# Notebook: a nanobody against an ACT domain-containing protein

The target is an ACT domain-containing protein from Rhodospirillaceae.

Target sequence: MVLLEASTRRGFHEAVHDIAEAINAAGGWVVTHQFFSNRLASIAFELPARELAAFAAALGDLGVTLHQPVPDRGTEATEIAVQLSITFVQDGPDIRRDVPAFG

Starting nanobody, numbered sequentially from its first residue: EVQLVESGGGTVQPGGSLRLSCEVSGTGFTILRMGWDRQAPGKQRELVATIHKNGRIDYADSVKGRFAISRDKDKNTVYLEMNNLKPEDTAVYYCDVRIKYPGALEGTRSWGQGTQVTVSS

Here is the predicted structure of the unmutated complex.
């Protein structure tokens, strides 16, 4: 199992949706997820090992910054389990909250 | 509801060929991947072939070069052409799909009842 940590300044709902779509586009699928708050989520998913590096690059294009490098798995077709923890960093108030982000 | 209709199984001699098909019916979902698993008596279920959403195809090492998977997107149908069949290919073959409903984050697995393939002298 591969453990990944990431952060993004994008909004929670849009970023989570785009990450899930990127997982699907890489030939993977989300197995389960947990939302701890609107600032922290965990997504467990599976994808072919060979797609891991391209998926990591796709996250960068989505404004999601990985905190660690991922290995190039070459052409390995074996599906691997990944747990992705995402911190949602706020630069200003989140208009979808009951209270301001800085309050 | 998603429903899977499998066909094409049967009994053949070693070296023979069969073509399996699986039609995925239903609406309101996106297909994430389609493929085939098999389970021989007394053995664990194993992946045979998969077509992923990104178009990539994977085969188990034991069938590579002998089996070919293909998809008809217009009919949501997946095919498995099995050539040069061997006794060790004898198994129940299952159509195996992963789908995603609108608004869901997680994928859902669905598979058929299975079709028997028997390779015997």
């Amino acid at each position: 199992m591969v453990l990944l940590e990431a952060s993004t300044r994008r909004g929670f709902h849009e970023a989570v949706h785009d990450i899930a779509e990127a997982i699907n586009a890489a030939g993977g699928w989300v197995v389960t997820h947990q939302f701890f708050s609107n600032r922290l989520a965990s997504i467990a998913f599976e994808l072919p090992a060979r797609e891991l590096a391209a998926f990591a690059a796709a996250l960068g294009d989505l404004g999601v910054t990985l905190h660690q490098p991922v290995p190039d798995r070459g052409t390995e077709a074996t599906e691997i389990a990944v747990q992705l923890s995402i911190t949602f960093v706020q630069d200003g108030p989140d208009i979808r909250r009951d209270v301001p982000a800085f309050g | 509801e998603v429903q899977l209709v499998e066909s094409g199984g049967g009994t053949v001699q070693p070296g023979g060929s069969l073509r399996l098909s699986c039609e995925v019916s239903g609406t309101g979902f996106t297909i994430l991947r389609m493929g085939w698993d098999r389970q021989a008596p007394g053995k664990q279920r194993e992946l045979v072939a998969t077509i992923h959403k990104n178009g990539r195809i994977d085969y188990a090492d034991s069938v590579k070069g002998r089996f070919a998977i293909s998809r008809d997107k217009d009919k949501n149908t997946v095919y498995l052409e099995m050539n040069n069949l061997k006794p060790e290919d004898t198994a129940v073959y299952y159509c195996d799909v992963r789908i995603k409903y609108p608004g869901a984050l997680e994928g859902t697995r669905s598979w058929g009842q299975g079709t028997q393939v028997t390779v015997s002298s």

Every structure and every outcome below is a model's prediction; none has been measured at the bench.

## Trial 1: L32T and E106F

The binder's Leu32, in CDR1, rests against target Asn24. Its Glu106, in CDR3, lies along target Val30, Val31, Thr32 and His33, with hydrogen bonds to Thr32 and His33, including the backbone of His33. The replacements are L32T and E106F.

Per the model, the pair probably impairs recognition of the target severely. The starting design remains the running best. The variant's placement is too uncertain for new contacts to be read. Phenylalanine's side chain cannot hydrogen bond as glutamate's does, which may contribute, but the two replacements are not separated.

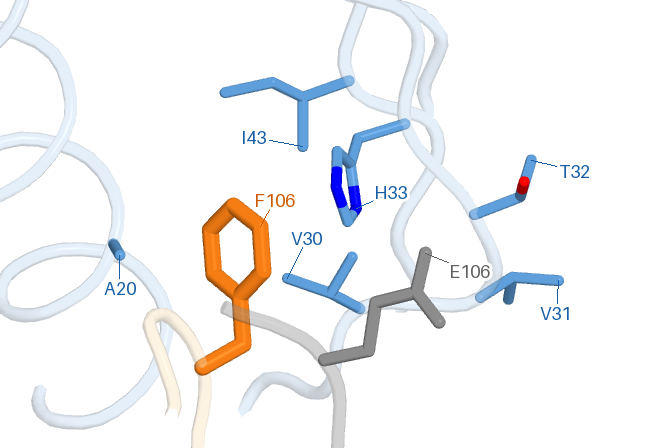
Close-up of E106F near target Val30, Val31, Thr32 and His33, with the old side chain in gray, the new one in orange and the target's residues in blue. Here and below, any dashes link polar atoms that lie close in one sampled model; some don't hold up in repeat predictions, and the text doesn't count them.

## Trial 2: L32I and R33G

Leu32 is replaced again, this time by isoleucine. Its neighbor Arg33, which forms a salt bridge with target Glu79, becomes glycine.

If L32I and R33G are introduced into the binder, binding to the target is predicted to stay about the same. The running best does not change. Ile32 reaches both Asn24 and Trp29 of the target, while Gly33 makes no steady contact. The binder's Arg98 now pairs with Glu79, which may make up for the lost charge.

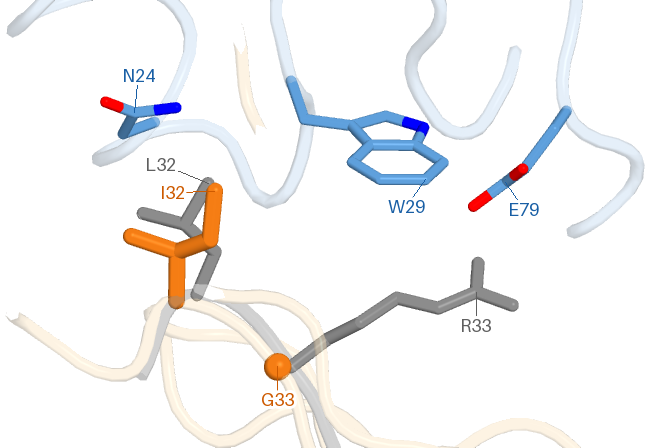
Close-up of L32I and R33G near target Asn24, Trp29 and Glu79.

## Trial 3: R56G and E106D

Arg56, in CDR2, forms a salt bridge with target Glu51 but also sits close to target Arg50, a like charge. R56G removes that side chain. E106D shortens the acid facing Val30 to His33.

Following R56G and E106D, the complex with the target is predicted to be more stable, and this design becomes the running best. Gly56 only grazes Arg50. Asp106 keeps contact with Thr32 and a hydrogen bond to His33, fewer contacts than glutamate had. Relief of the repulsion at Arg50 is a plausible reason, though neither replacement is tested alone.

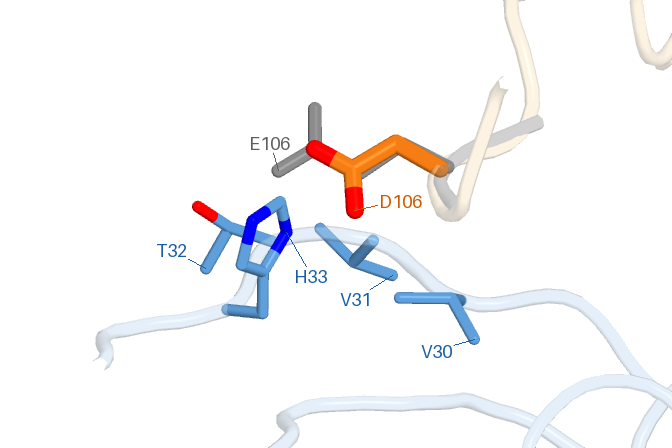
Close-up of E106D near target Val30, Val31, Thr32 and His33.

## Trial 4: L32Y, D58W and R98F

Three binder residues gain aromatic rings. Leu32 touches target Asn24; Asp58, in CDR2, forms a salt bridge with target Arg50 and lies against Ala77; Arg98, in CDR3, rests on target Trp29.

For the binder in complex with the target, the L32Y, D58W and R98F variant is predicted to be a strongly affinity-reducing change. The running best stays in place. No reliable placement emerges, so the new contacts are unknown. Crowding by the added bulk is possible, but no single replacement can be blamed.

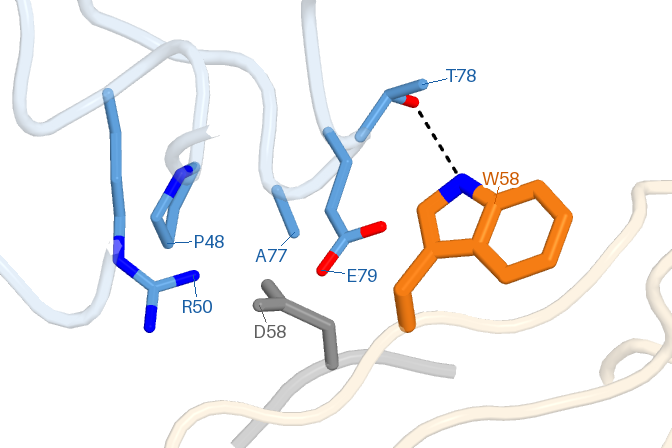
Close-up of D58W near target Pro48, Arg50, Ala77, Thr78 and Glu79.

## Trial 5: G56E, K100I and D106T

Gly56 has only slight contact with target Arg50. Lys100, in CDR3, forms a salt bridge with target Glu21 and a hydrogen bond to Asn24. Asp106 touches Thr32 and bonds to His33. The replacements are G56E, K100I and D106T.

In the presence of all three, predicted binding to the target appears greatly diminished, and the running best is kept. Glu56 pairs with Arg50 but sits near the like charge of Glu51. Thr106 reaches Val30 and Val31 and still bonds to His33. Ile100 hardly meets Asn24 and cannot pair with Glu21, a likely part of the loss.

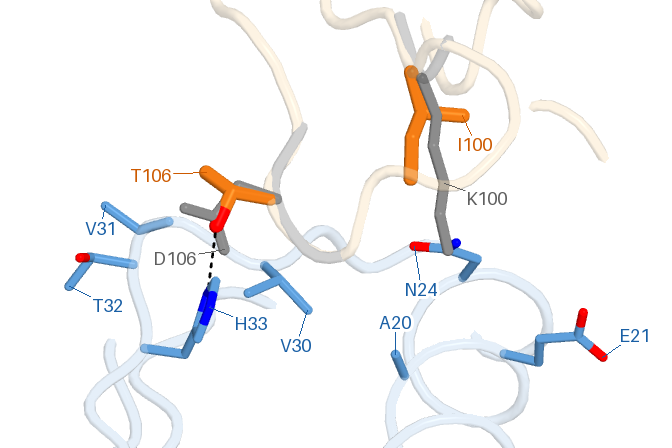
Close-up of D106T and K100I near target Glu21, Asn24, Val30, Val31, Thr32 and His33.

## Trial 6: R33Y and D106N

Arg33 now lies against target Trp29 as well as pairing with Glu79. R33Y removes its charge, and D106N removes the charge of the residue that meets Thr32 and His33.

Per the model, R33Y with D106N probably leaves recognition of the target intact, so the running best carries on unchanged. Tyr33 has little contact with Glu79, while Asn106 keeps both of aspartate's contacts. Binder Arg98 gains salt bridges with target Glu46 and Glu79, which may compensate, and Arg109 comes to rest on Trp29.

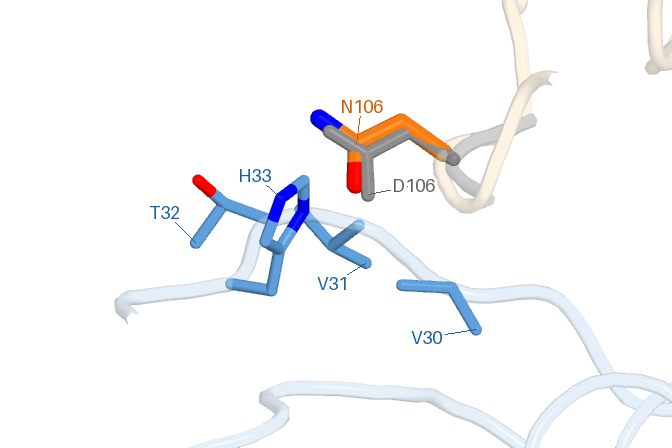
Close-up of D106N near target Val30, Val31, Thr32 and His33.

## Trial 7: N54I and G107K

Asn54, in CDR2, hydrogen bonds to the backbone of target Ala26. Gly107, in CDR3, shares a backbone-to-backbone hydrogen bond with target Val30. The replacements are N54I and G107K.

If both are introduced into the binder, binding to the target is predicted to weaken greatly. The running best stands. The variant has no dependable placement. Isoleucine's side chain cannot hydrogen bond, and lysine brings bulk and charge where there was no side chain; either could be responsible.

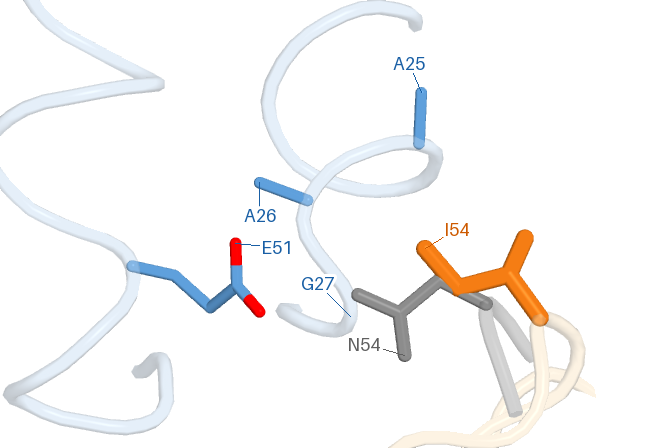
Close-up of N54I, laid onto the earlier design's pose, near target Ala25, Ala26, Gly27 and Glu51.

## Trial 8: L32W, D58L and D106N

Leu32 still meets Asn24, Asp58 still pairs with Arg50 and touches Ala77, and Asp106 still serves Thr32 and His33. The replacements are L32W, D58L and D106N.

Following these three, the complex with the target is predicted to be much less stable, and the running best is retained. Again the placement is unreliable. D106N was tolerated beside R33Y, so suspicion falls more on L32W and D58L, without separating them.

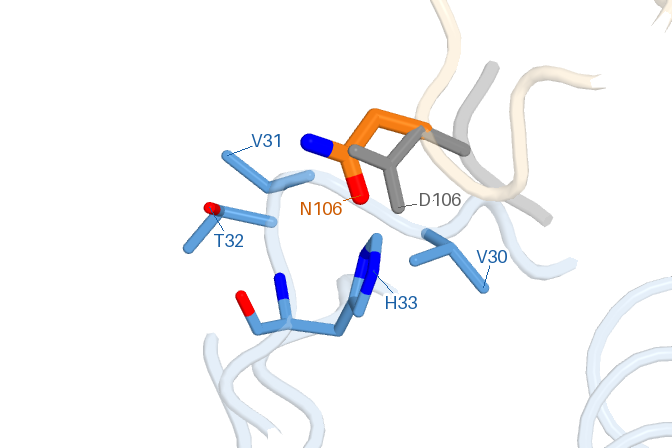
Close-up of D106N near target Val30, Val31, Thr32 and His33.

## Trial 9: T50Y and G56Q

Two lightly engaged CDR2 residues change: Thr50, which scarcely meets target Glu79, and Gly56, which scarcely meets Arg50. The replacements are T50Y and G56Q.

For the binder in complex with the target, the T50Y and G56Q variant is predicted to be an affinity-reducing change. The running best holds. Gln56 gains a hydrogen bond and closer contact with Arg50, while Tyr50 finds no steady partner. The contacts do not explain the loss.

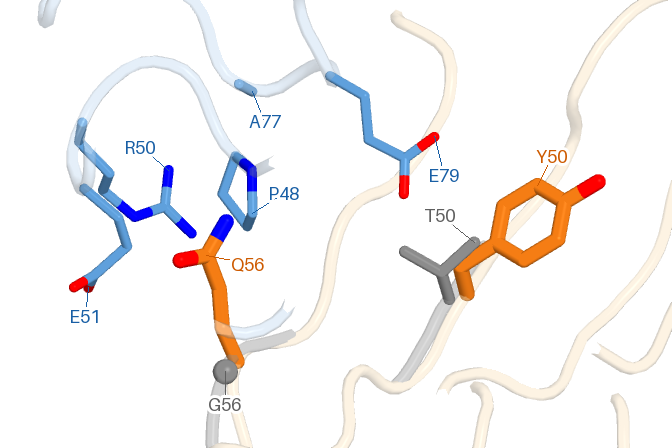
Close-up of G56Q and T50Y near target Pro48, Arg50, Glu51, Ala77 and Glu79.

## Trial 10: D58Y, I99V and K100R

Asp58 pairs with target Arg50 and touches Ala77. Ile99 makes no steady contact with the target. Lys100 pairs with Glu21 and bonds to Asn24. The replacements are D58Y, I99V and K100R.

In the presence of these three, predicted binding to the target appears enhanced, and the variant becomes the running best. Tyr58 gives up the salt bridge but lies against Ala77 and Thr78. Arg100 keeps both of lysine's contacts, and Val99 remains without any. Nearby, Leu32 reaches Trp29 and Asn54 bonds to Glu51. Tyrosine's broader packing may help, but the credit cannot be divided.

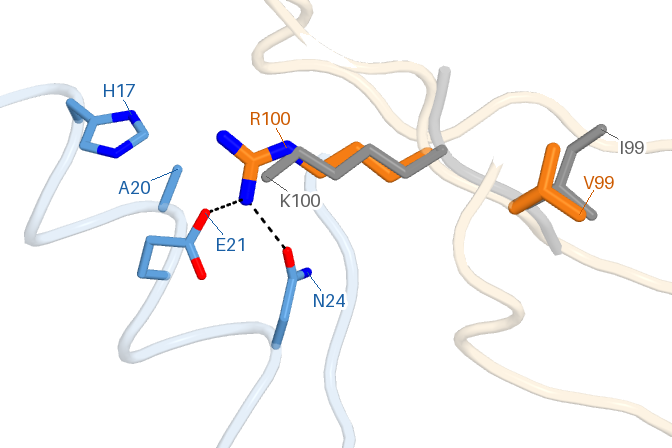
Close-up of K100R and I99V near target His17, Ala20, Glu21 and Asn24.

## Trial 11: R100G and D106N

R100G removes the side chain that pairs with target Glu21 and bonds to Asn24. D106N again neutralizes the residue at Thr32 and His33.

Per the model, R100G with D106N probably impairs recognition of the target severely. The running best is unchanged. Asn106 preserves its predecessor's contacts, while Gly100 has none that last. Losing the charge pair with Glu21 is therefore the likelier cause.

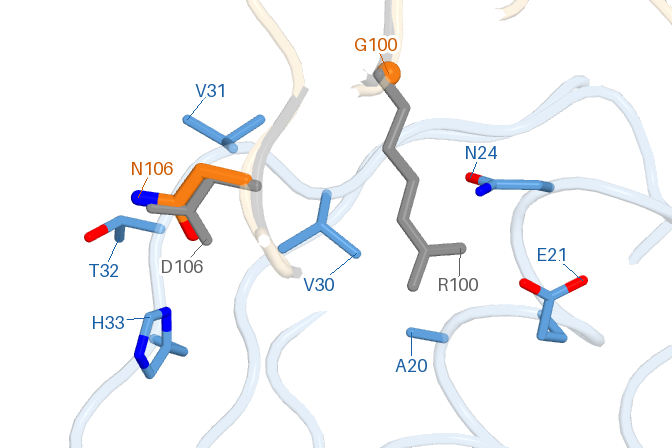
Close-up of D106N and R100G near target Glu21, Asn24, Thr32 and His33.

## Trial 12: R33L and I57L

Arg33 lies against target Glu79 and pairs with it. Ile57, in CDR2, lightly meets Arg50 and Ala77. The replacements are R33L and I57L.

If both are introduced into the binder, binding to the target is predicted to stay about the same, and the running best remains. Leu33 turns to Trp29, and the backbone of Leu57 hydrogen bonds to Arg50. The side chain of binder His52 trades its bond to the backbone of Gly27 for bonds to the backbones of Asn24 and Gly28. These gains may offset the lost charge pair.

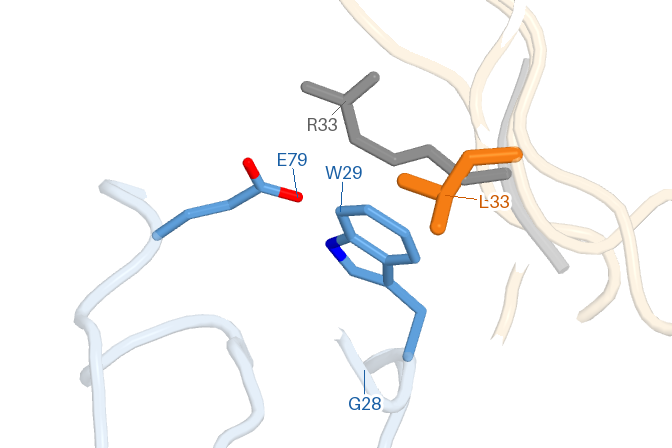
Close-up of R33L near target Gly28, Trp29 and Glu79.

## Trial 13: L32Y and D106E

Leu32 now touches target Asn24 and Trp29, and Asp106 meets Thr32 and His33. The replacements are L32Y and D106E, the second restoring the starting residue.

Following L32Y and D106E, the complex with the target is predicted to be much less stable. The running best is kept. Glu106 regains its wider contacts from Val30 to His33, but Tyr32 loses Trp29. Elsewhere, Asn54 loses its bond to Glu51 and Arg100 its bond to Asn24. Those losses may outweigh the gains.

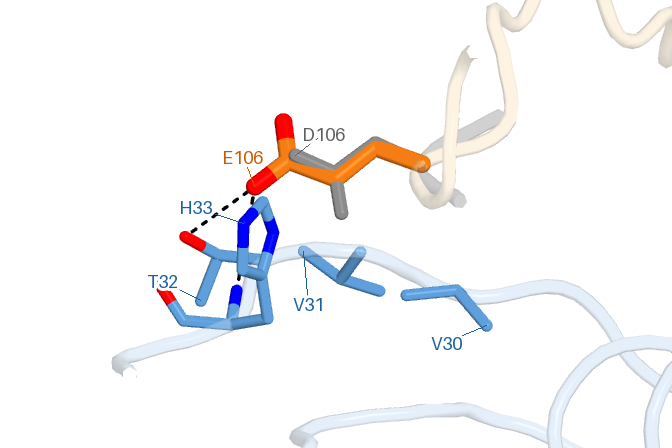
Close-up of D106E near target Val30, Val31, Thr32 and His33.

## Trial 14: R98V and T108E

Arg98 lies on target Trp29 and pairs with Glu46. Thr108, also in CDR3, has no steady contact with the target. The replacements are R98V and T108E.

For the binder in complex with the target, the R98V and T108E variant is predicted to be an affinity-enhancing change, and it becomes the running best. Val98 stays against Trp29 without the salt bridge, Arg109 joins it there, and Glu108 touches nothing steadily. A nonpolar side chain may suit the tryptophan better, though T108E is not ruled out as a contributor.

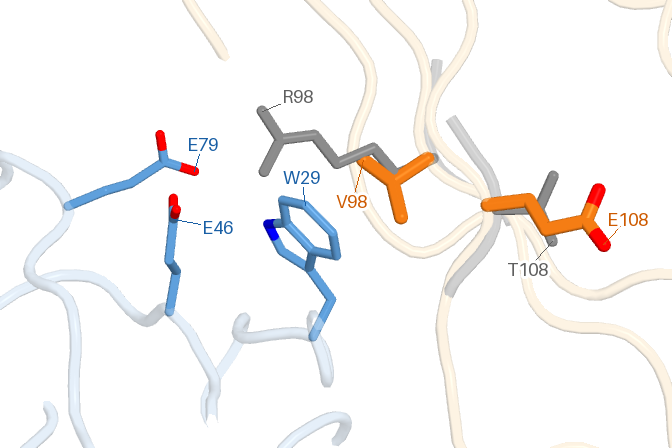
Close-up of R98V and T108E near target Trp29, Glu46 and Glu79.

## Trial 15: L32H and N54M

Leu32 touches Asn24 and Trp29. Asn54 bonds to the backbone of Ala26 and to Glu51, and lies against Ala26 and Gly27. The replacements are L32H and N54M.

In the presence of both, predicted binding to the target appears greatly diminished, so the running best stays. His32 bonds to Asn24 and to the backbone of Gly28, but Met54 holds no steady contact. Methionine lacks the amide that asparagine uses here, a likely part of the loss.

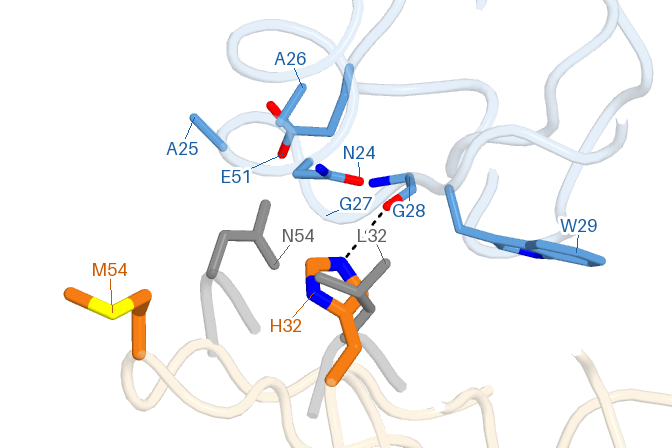
Close-up of L32H and N54M near target Asn24, Ala26, Gly27, Gly28, Trp29 and Glu51.

## Trial 16: N54Q, G107M and R109T

Asn54 keeps its bonds to Ala26 and Glu51, Gly107 its backbone bond with Val30, and Arg109 its place against Trp29. The replacements are N54Q, G107M and R109T.

Per the model, the three together probably impair recognition of the target severely. The running best is unaltered. No trustworthy placement results. Glutamine keeps the amide on a longer chain, and methionine adds bulk at 107; either might disturb the fit.

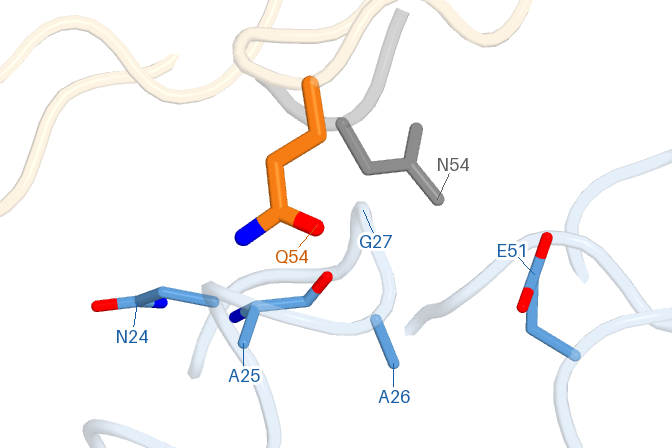
Close-up of N54Q, laid onto the earlier design's pose, near target Ala25, Ala26, Gly27 and Glu51.

## Trial 17: Y101G and G107A

Tyr101, in CDR3, has no steady contact with the target, and Gly107 bonds to Val30 through its backbone. The replacements are Y101G and G107A.

If both are introduced into the binder, binding to the target is predicted to stay about the same, and the running best is not replaced. Ala107 keeps the backbone bond and touches Trp29, while Arg109 leaves that tryptophan. Alanine is probably small enough to be accommodated.

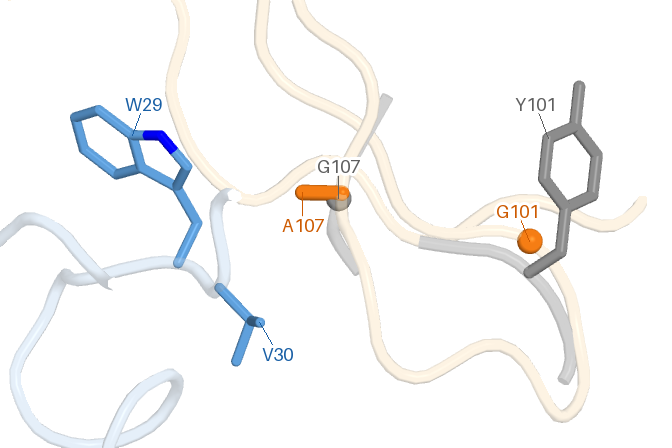
Close-up of G107A and Y101G near target Trp29 and Val30.

## Trial 18: V98R and R100K

Val98 rests on Trp29, and Arg100 pairs with Glu21 and bonds to Asn24. V98R and R100K return both positions to their starting residues.

Following V98R and R100K, the complex with the target is predicted to be much less stable, and the running best remains. Arg98 keeps Trp29 and regains the salt bridge with Glu46; Lys100 keeps both of arginine's contacts. The contacts do not account for so large a loss.

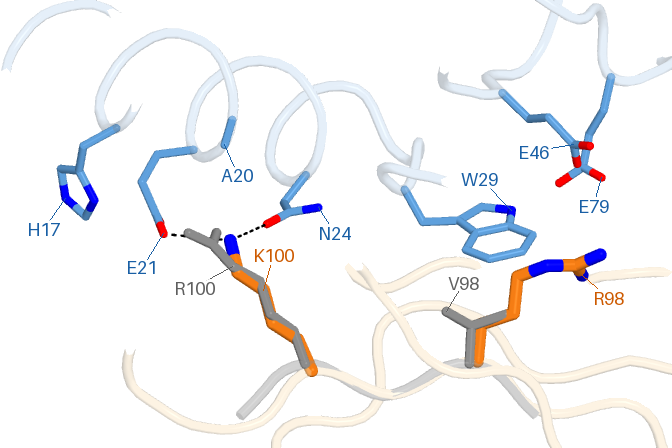
Close-up of R100K and V98R near target Glu21, Asn24, Trp29 and Glu46.

## The final design

The overall best is the variant from trial 14, predicted to bind far better than the start. It carries R56G, D58Y, R98V, I99V, K100R, E106D and T108E.

Final sequence: EVQLVESGGGTVQPGGSLRLSCEVSGTGFTILRMGWDRQAPGKQRELVATIHKNGGIYYADSVKGRFAISRDKDKNTVYLEMNNLKPEDTAVYYCDVVVRYPGALDGERSWGQGTQVTVSS

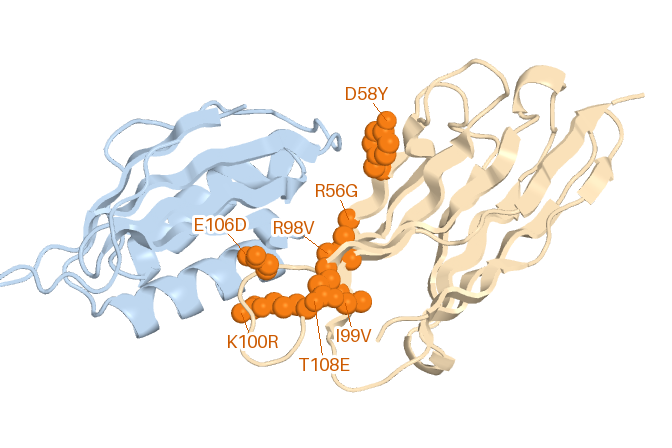
The whole final complex, with the target in pale blue, the binder in pale orange and the side chains that differ from the start as orange spheres.

## What this target wants from a binder

The predictions favor a long, positively charged side chain at position 100, facing target Glu21 and Asn24. Lysine and arginine both make those contacts; the variants with isoleucine or glycine fare much worse.

Position 54 favors asparagine, beside Ala26, Gly27 and Glu51. Isoleucine, methionine and glutamine all appear in sharply weakened variants, though always with companions. Position 107 favors a small residue that keeps the backbone bond to Val30: alanine is tolerated, while lysine and methionine appear only in failures.

At position 32, leucine or isoleucine suits Asn24 and Trp29. Threonine, histidine and the large aromatics tried there all accompany large losses. Position 106 favors a short polar side chain for Thr32 and His33; aspartate is in the best design, and asparagine can keep its contacts.

Valine at 98 against Trp29 and tyrosine at 58 against Ala77 and Thr78 both arrived with improvements, but neither was isolated. Glycine at 56 avoids placing a positive charge near Arg50, and refilling that position coincided with losses. Position 33 is forgiving: glycine, tyrosine and leucine each left predicted binding about the same. Leu105, against Val16, His33 and Phe35, was never varied, so its importance is untested.

The main things to avoid are losing the positive charge at 100 and adding bulk at 107. Extra contacts alone are a poor guide: several variants gained them and were still predicted to bind worse.